Single replacements in a 63-residue minibinder against 2-dehydropantoate 2-reductase

A phenylalanine marks the site studied here: it lies on a helix of the target, directly beside a tyrosine, and gives a binder an aromatic surface to cover. The target is 2-dehydropantoate 2-reductase from Desulfurococcaceae, and the sequence shown may be one domain of it. Structures and outcomes alike are computed, not measured: effects on binding are predicted by scoring modelled interfaces.

Target sequence: MEYCIIGGGAVGGILAYYLHKGGFGGRIGVFYRRNDSIKAVEEAGGIFVEAGGEPYLVPVTPLHYTTLDVSCEFVVNAVKAVDVPSTLGLMRHLSHSSRVVVMVQNGFGSLELAEEEMPDKCVAAGVVYFGGERVGENYVKHTGGNSIILGSRRGLCHGLMDLAAALRRGGCDARVVSNIDFYRWLKLALNSVVNPLTAIAMARNRVVLLDEARPLVELILDEVVEAAGIHGFNLDKRQLVKHVLNGARSTGENYSSMAQDVARGRRTEVDYINGFIARTLESAGRGLTVNKIITLIIHLIEGWREYEGHS
Starting binder sequence: MSISDNGEHVIINKYKKGEPLTEEQAEILDFLMFLNDSLPGDEPLVFYYINSKGEDAVAELSK

In silico complex, binder last:
Amino acid sequence: MEYCIIGGGAVGGILAYYLHKGGFGGRIGVFYRRNDSIKAVEEAGGIFVEAGGEPYLVPVTPLHYTTLDVSCEFVVNAVKAVDVPSTLGLMRHLSHSSRVVVMVQNGFGSLELAEEEMPDKCVAAGVVYFGGERVGENYVKHTGGNSIILGSRRGLCHGLMDLAAALRRGGCDARVVSNIDFYRWLKLALNSVVNPLTAIAMARNRVVLLDEARPLVELILDEVVEAAGIHGFNLDKRQLVKHVLNGARSTGENYSSMAQDVARGRRTEVDYINGFIARTLESAGRGLTVNKIITLIIHLIEGWREYEGHS
Amino acid sequence: MSISDNGEHVIINKYKKGEPLTEEQAEILDFLMFLNDSLPGDEPLVFYYINSKGEDAVAELSK
Repeated sequence: MEYCIIGGGAVGGILAYYLHKGGFGGRIGVFYRRNDSIKAVEEAGGIFVEAGGEPYLVPVTPLHYTTLDVSCEFVVNAVKAVDVPSTLGLMRHLSHSSRVVVMVQNGFGSLELAEEEMPDKCVAAGVVYFGGERVGENYVKHTGGNSIILGSRRGLCHGLMDLAAALRRGGCDARVVSNIDFYRWLKLALNSVVNPLTAIAMARNRVVLLDEARPLVELILDEVVEAAGIHGFNLDKRQLVKHVLNGARSTGENYSSMAQDVARGRRTEVDYINGFIARTLESAGRGLTVNKIITLIIHLIEGWREYEGHS
Repeated sequence: MSISDNGEHVIINKYKKGEPLTEEQAEILDFLMFLNDSLPGDEPLVFYYINSKGEDAVAELSK
């Protein structure tokens, strides 16, 4: 395989779409945990991706997490953060033949875990600025945006420029930077506001733009600035608020990934977003934080949605 | 944000050459300066790209 994607959800499906549209006939493998997903992809001959029109069939080879007789030039891990631990063995195995491993999860924790698992590998991150919905086992709706920021904490990973070029040929605005952590902090700030507020309100992203939301935006981002400072990043609060509101505005008609998860009774990434901010501040001696309260509220909603789904 | 007109390397290179920026490009440049100032230490944020001659290139702002 030239490209191996772990997880065929919204992000993984859209990345496969861009890589295929790049026009090289390079073989794309997509790894699934569940046989139902593999069967659906096999029967259709790929993943359907709806990007502003009729669905496009992206030909991929569906593989199970236990399939280890595969070599990959590029590995992208596109499972949700909560599922990354179950992929570590597969990812380490695939890394032996790969030029680069890229982690595209929201929040903090997934990149760090992958770096610990593969200390001799150049592990990169992708900060995703496109959105989608998985609306079937092998059907993804591309709902907006077209960009990804790629980089590592260890300088430029070999092959990352080639991966970015392939994505660009397919219509993705893929950019490569020297320090990905800054973009990870910006995306964390955006997600820490947009994701829980939309999930709580069961609303599109534009809910963040209401005057009633502003006190929460301010309180959340005060804590993001403090947490970033503990990690050595000097984020200006006013610029951070501007960035977050602009992000909510540009995607205002979309549902966040967390709102989608809640609506479907799925676990969210809140522990890797608001939970990460809360834990950072707690480790620095802070008492109860707004980000902790938000994390607990989302846990309550997750628990209630799961209970309703079984009753 | 488009790679063609509003990509970071395009805006940084225009700025460094003293070329005029559109209002949108100027707003993006202000954001890029915020990015660059937010990094720890004295190392700038570097954007890697392929220039019009097909060569590997970098764009960065001064710290």

The phenylalanine is F182 and the tyrosine Y183. On the target's helices they are joined by M161, R168, L186, Q239, L240 and H243. Strand residues D173, R175, V176 and V177 bring both charge and aliphatic surface, and loops add L156, S178, N179 and the stretch from G232 to D236. The site is therefore mixed: greasy in the middle, with charged and polar groups around it. The starting binder has no reliably modelled placement on this surface, so contacts cannot be assigned to its residues at the outset. It serves as the first current lead.

The first round takes E8I, a replacement in the binder's first helix. If E8I is introduced into the binder, binding to the target is predicted to weaken, and the current lead stays as it was. Neither version has a dependable pose, so no contact accounts for the result directly. The replacement removes a negative charge and puts an aliphatic side chain in its place. Since the target site carries R168 and R175, losing that charge may be part of the cost.

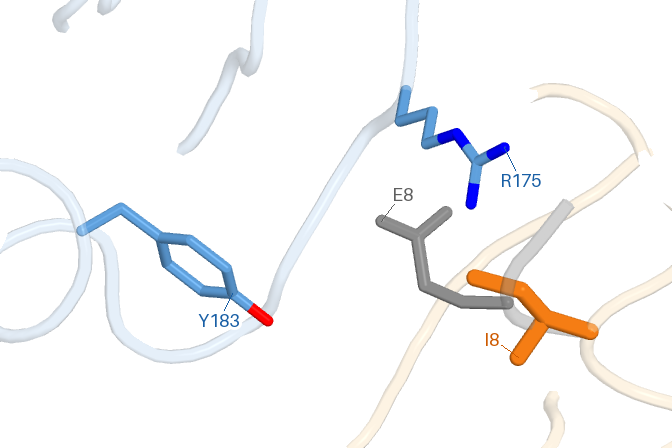
Close-up of E8I, with the old side chain in gray, the new one in orange and target residues R175 and Y183 in blue. Each close-up shows one of several predicted models, with close polar atoms joined by dashes; the description keeps to bonds found in a majority of the models.

The next replacement is M1R, at the flexible start of the binder chain. Carrying M1R, the complex with the target appears about as stable as the current lead in the model, and M1 is kept. A flexible, uncharged side chain becomes a long, positively charged one, but no trustworthy contact is seen for either. The contacts leave the near-tie unexplained.

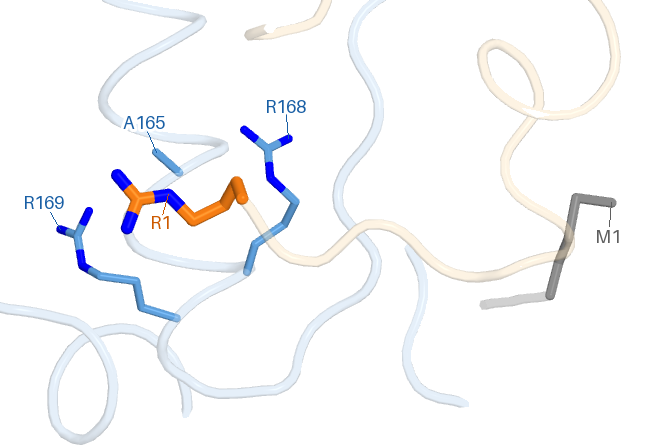
Close-up of M1R, with the old binder laid onto the new pose and target residues A165, R168 and R169 drawn.

S2T follows, one residue along in the same loop. With S2T, this binder is predicted to bind the target much like the current lead, which remains unchanged. Serine and threonine are both small, uncharged and hydroxyl-bearing, and threonine adds only a methyl group. So mild a change in chemistry may be why little shifts, though again neither pose is firm enough to show what the residue does.

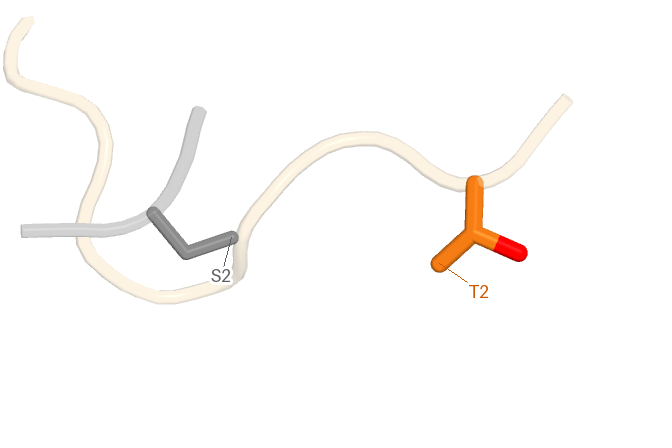
Close-up of S2T, with the old binder laid onto the new pose and no target residue close enough to be drawn.

The following round turns to the binder's first strand, with Y49L. The Y49L variant binds the target worse, probably, than the current lead, so Y49 stays. The replacement gives up an aromatic ring and its hydroxyl for a smaller aliphatic group. Without a confident interface before or after, it is unclear whether the loss is felt at the target or within the binder itself.

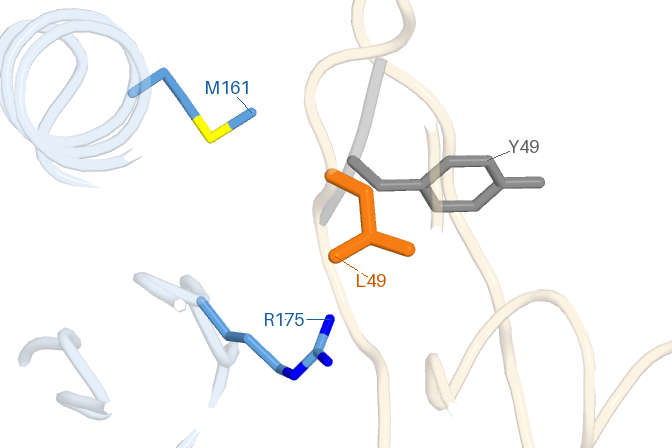
Close-up of Y49L, with target residues M161 and R175 drawn.

F31S comes next, in the binder's second helix. In silico, the F31S variant's affinity declines relative to the current lead, and F31 is retained. A large aromatic side chain gives way to a small polar one. Lost hydrophobic surface is a reasonable inference for the decline, but the models place neither version well enough to name the contact that goes missing.

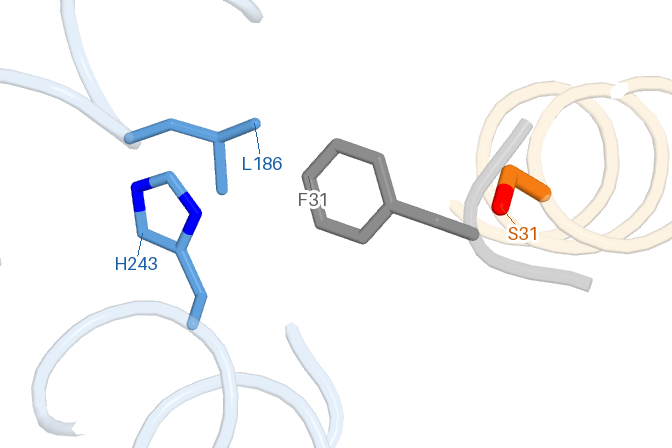
Close-up of F31S, with target residues L186 and H243 drawn.

In the loop after that helix, the replacement is P40D. If P40D is introduced into the binder, binding to the target is predicted to weaken, and P40 stays in the lead. A rigid, nonpolar residue becomes a negatively charged one. That charge may suit this part of the binder poorly, but with no settled pose on either side, the contacts cannot confirm it.

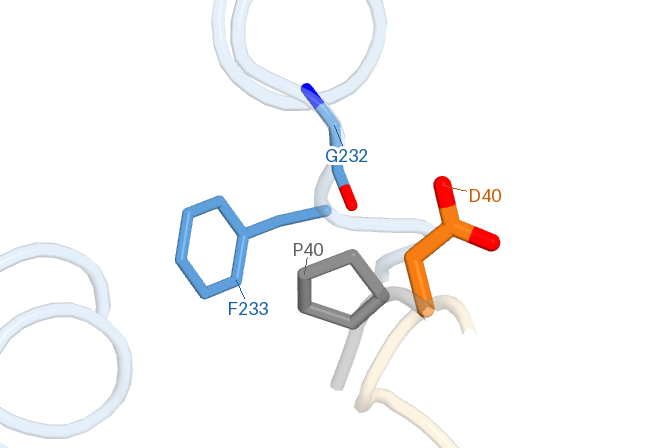
Close-up of P40D, with target residues G232 and F233 drawn.

G7D changes the loop residue just before helix 1. Carrying G7D, the complex with the target appears more stable than the current lead in the prediction, so D7 is carried forward. G7 has no side chain to offer and no dependable contact. In the new model, binder residue D7 forms a salt bridge with target residue R175, while also lying near the like-charged D173. The gain suggests that attraction to the arginine outweighs repulsion from the aspartate.

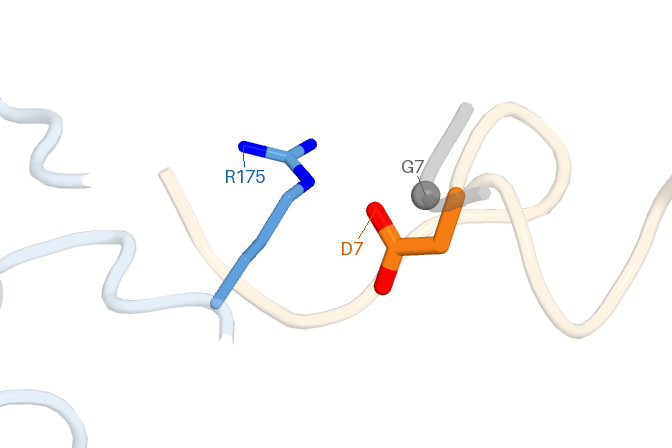
Close-up of G7D, with target residue R175 drawn.

With D7 in place, the next round makes L39H, in the loop that follows the second helix. With L39H, this binder is predicted to bind the target much more tightly than the current lead, and H39 is carried forward. L39 rests against the target's F182; H39 touches both F182 and F233. Elsewhere, binder residues F31, L35 and P40 gain contacts with L186, Y183 and G232, respectively. In exchange, S38 leaves F182, P40 leaves F233, and E43 loses its hydrogen bond to N179. A polar side chain may suit this loop better than leucine, though the wider rearrangement makes it hard to say how much the residue contributes by itself.

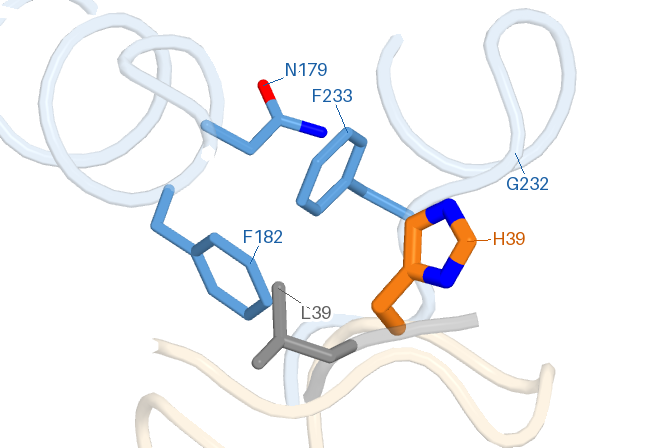
Close-up of L39H, with target residues N179, F182, G232 and F233 drawn.

L35A returns to helix 2, where L35 now lies against both F182 and Y183. The L35A variant binds the target far worse, probably, so L35 stays in the lead. A35 keeps F182 but no longer reaches Y183. The model also gains a salt bridge from binder residue D30 to K242 and a hydrogen bond from D30 to Q239, yet these do not rescue the ranking. Lost side-chain bulk against the aromatic pair is the likeliest reason.

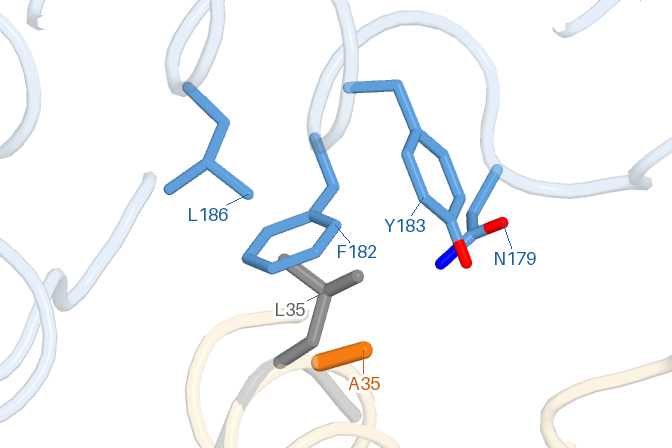
Close-up of L35A, with target residues N179, F182, Y183 and L186 drawn.

One position along the same helix, the replacement is N36M. In silico, the N36M variant's affinity declines relative to the current lead, and N36 is kept. N36 only grazes F182, and M36 has no lasting contact with the target at all. Binder residues L35 and L45 also lose contacts, with F182 and V177 respectively, and the backbone of V46 loses a hydrogen bond to S178. The added hydrophobic length evidently finds no partner here, and the damage shows at neighboring positions.

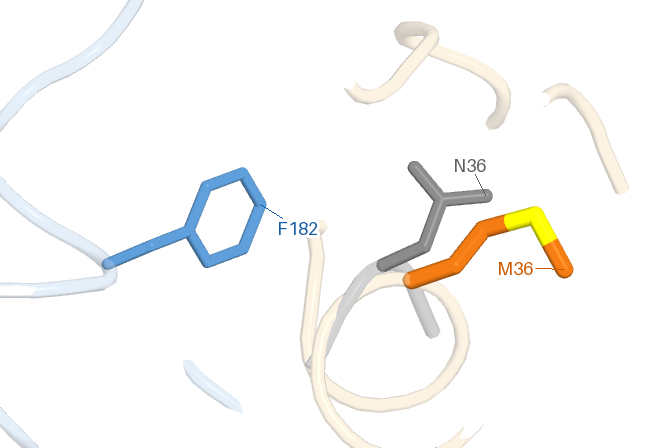
Close-up of N36M, with target residue F182 drawn.

The next round goes back to helix 1 with E8A. If E8A is introduced into the binder, binding to the target is predicted to weaken greatly, and E8 remains. In the current lead, E8 lies against R175 and forms a salt bridge with it. Alanine can do neither to the same extent, having no charge and little length, and the variant has no convincing pose. Loss of the charge pairing is the simplest inference, and it also fits the earlier E8I result.

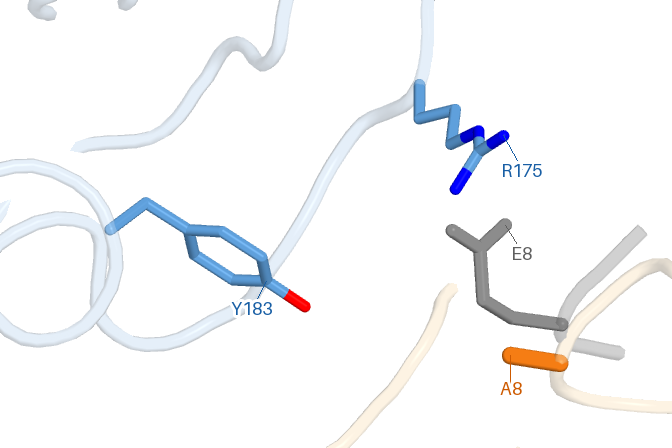
Close-up of E8A, with target residues R175 and Y183 drawn.

L35I tests a side chain of the same size and polarity as leucine, but branched differently. Carrying L35I, the complex with the target appears far less stable than the current lead in the prediction, so L35 stays. I35 still touches F182 and Y183, just as L35 does. The visible losses lie elsewhere: H39 no longer meets F182, and L45 drops both V177 and F182, although F34 and S38 gain F182. The altered side-chain shape may disturb the fit, but the direct contacts alone do not explain so large a drop.

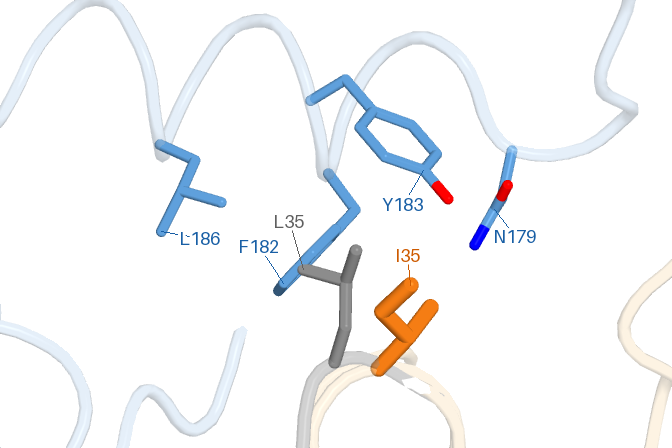
Close-up of L35I, with target residues N179, F182, Y183 and L186 drawn.

At position 8 again, the replacement is E8W. With E8W, this binder is predicted to bind the target more loosely than the current lead, which keeps E8. W8 covers R175 and adds contact with Y183, so the surface is not left bare. What disappears is the salt bridge with R175. Around it, F31 leaves L186, F34 leaves D236 and H39 leaves F233, while S38, P40 and D56 pick up other contacts. Here, aromatic bulk apparently does not make up for the missing negative charge.

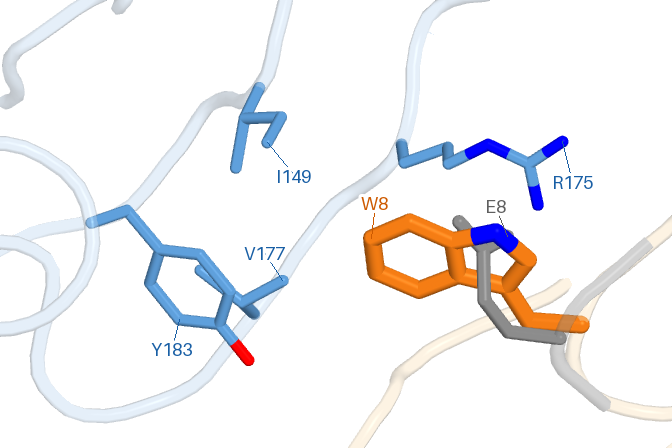
Close-up of E8W, with target residues I149, R175, V177 and Y183 drawn.

V46L falls in the loop leading into the binder's first strand. The V46L variant binds the target far worse, probably, and V46 is retained. In the lead, V46 rests against S178, and its backbone forms hydrogen bonds with that residue. Leucine is also hydrophobic but larger, and with it the model finds no reliable placement. The extra size may be poorly tolerated beside S178, although the lost pose hides the details.

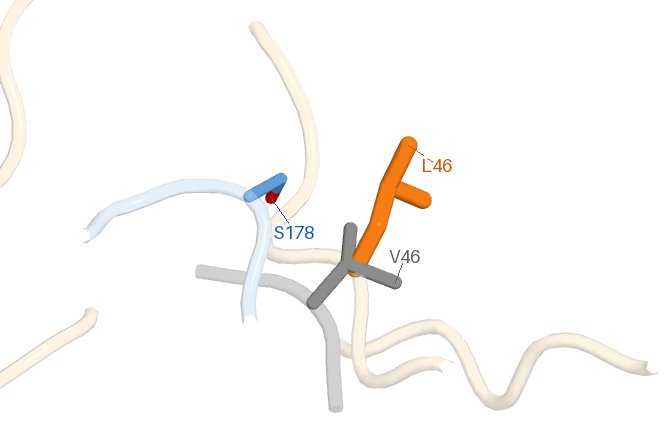
Close-up of V46L, with target residue S178 drawn.

L35M puts a longer, more flexible hydrophobic side chain at position 35. In silico, the L35M variant's affinity declines relative to the current lead, and L35 stays. M35 keeps both F182 and Y183, while F31 gains those same two residues and F34 gains F182. Against this, H39 loses F182 and F233, and P40 loses G232. Contact with the aromatic pair is thus not enough on its own; leucine's particular shape may matter.

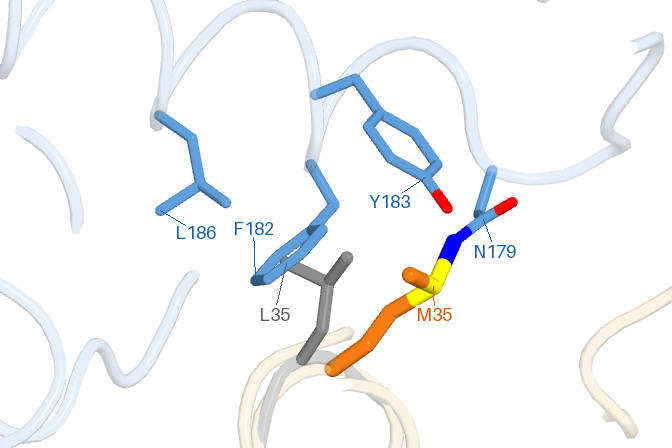
Close-up of L35M, with target residues N179, F182, Y183 and L186 drawn.

F34R changes another helix 2 residue, one that covers D236 and Q239 in the current lead. If F34R is introduced into the binder, binding to the target is predicted to weaken greatly, and F34 stays. An arginine might be expected to welcome the nearby D236, but the model has no dependable pose with R34. The loss of aromatic, hydrophobic surface probably outweighs any attraction between opposite charges.

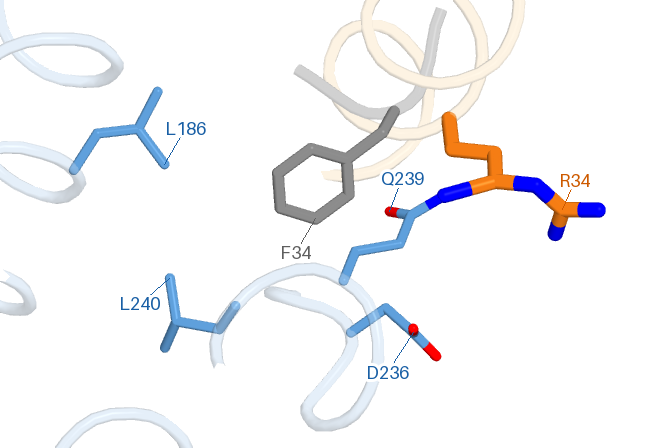
Close-up of F34R, with target residues L186, D236, Q239 and L240 drawn.

H39S revisits the loop position now held by histidine. Carrying H39S, the complex with the target appears more stable than the current lead in the prediction, and S39 is carried forward. S39 still touches F182 and F233, as H39 does. E43 regains a hydrogen bond to N179, while L35 loses its contact with F182. The smaller polar side chain seems sufficient here, so the ring of histidine is apparently not needed.

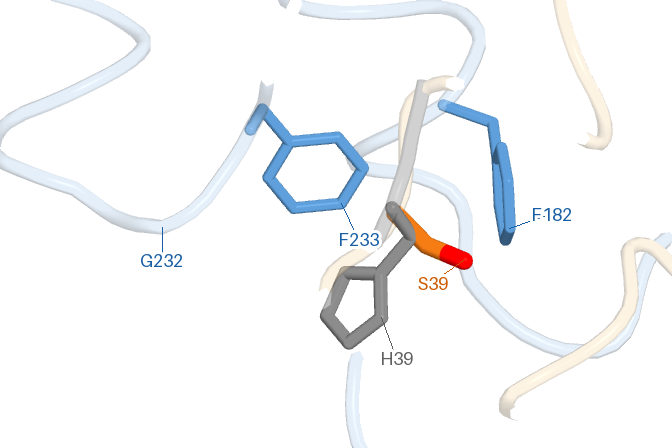
Close-up of H39S, with target residues F182, G232 and F233 drawn.

The best design overall is therefore the starting binder with G7D and, at position 39, serine in place of the original leucine. It is predicted to bind far better than the start, and its modelled interface is confident. Whether it binds in reality is unknown.

Final binder sequence: MSISDNDEHVIINKYKKGEPLTEEQAEILDFLMFLNDSSPGDEPLVFYYINSKGEDAVAELSK

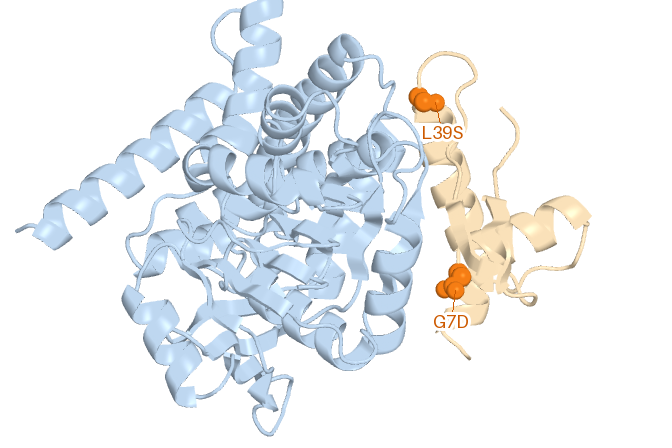
The whole final complex, with the target in pale blue, the binder in pale orange and the side chains that differ from the start as orange spheres.

In this final model, the target's arginines are met by negative charge: E8 keeps its salt bridge with R175, and D7 now pairs with R168 while remaining near D173. The predictions favor glutamate at position 8, where isoleucine, alanine and tryptophan all rank lower, and aspartate over glycine at position 7.

Helix 2 supplies the hydrophobic face. F31 covers L186 and H243, F34 covers L186, D236, Q239 and L240, and L35 covers Y183 and L186. The predictions favor large aromatic side chains at 31 and 34 over the serine and arginine tried there. At 35 they favor leucine specifically, since alanine, isoleucine and methionine all fall behind. At 36, asparagine is preferred to methionine.

In the loop beyond, a small polar residue at 39 is favored beside F182 and F233, with serine ahead of histidine and histidine ahead of leucine. Proline at 40, next to G232, is preferred to aspartate. Valine at 46 is preferred to leucine beside S178, where the binder's backbone also forms hydrogen bonds. L45, F47, Y48 and I50 cover a largely hydrophobic patch including V177, Y183 and M161, but they were never varied, so their importance is inferred from contacts alone. Y49 is favored over leucine for reasons the contacts do not show.

Overall, the predictions favor a binder that sets acids against R168 and R175, fills the surface around Y183 and L186 with well-shaped hydrophobic groups, and keeps position 39 small and polar. They advise against removing the charge at 8, trimming or reshaping L35, placing a positive charge at 34, or enlarging V46.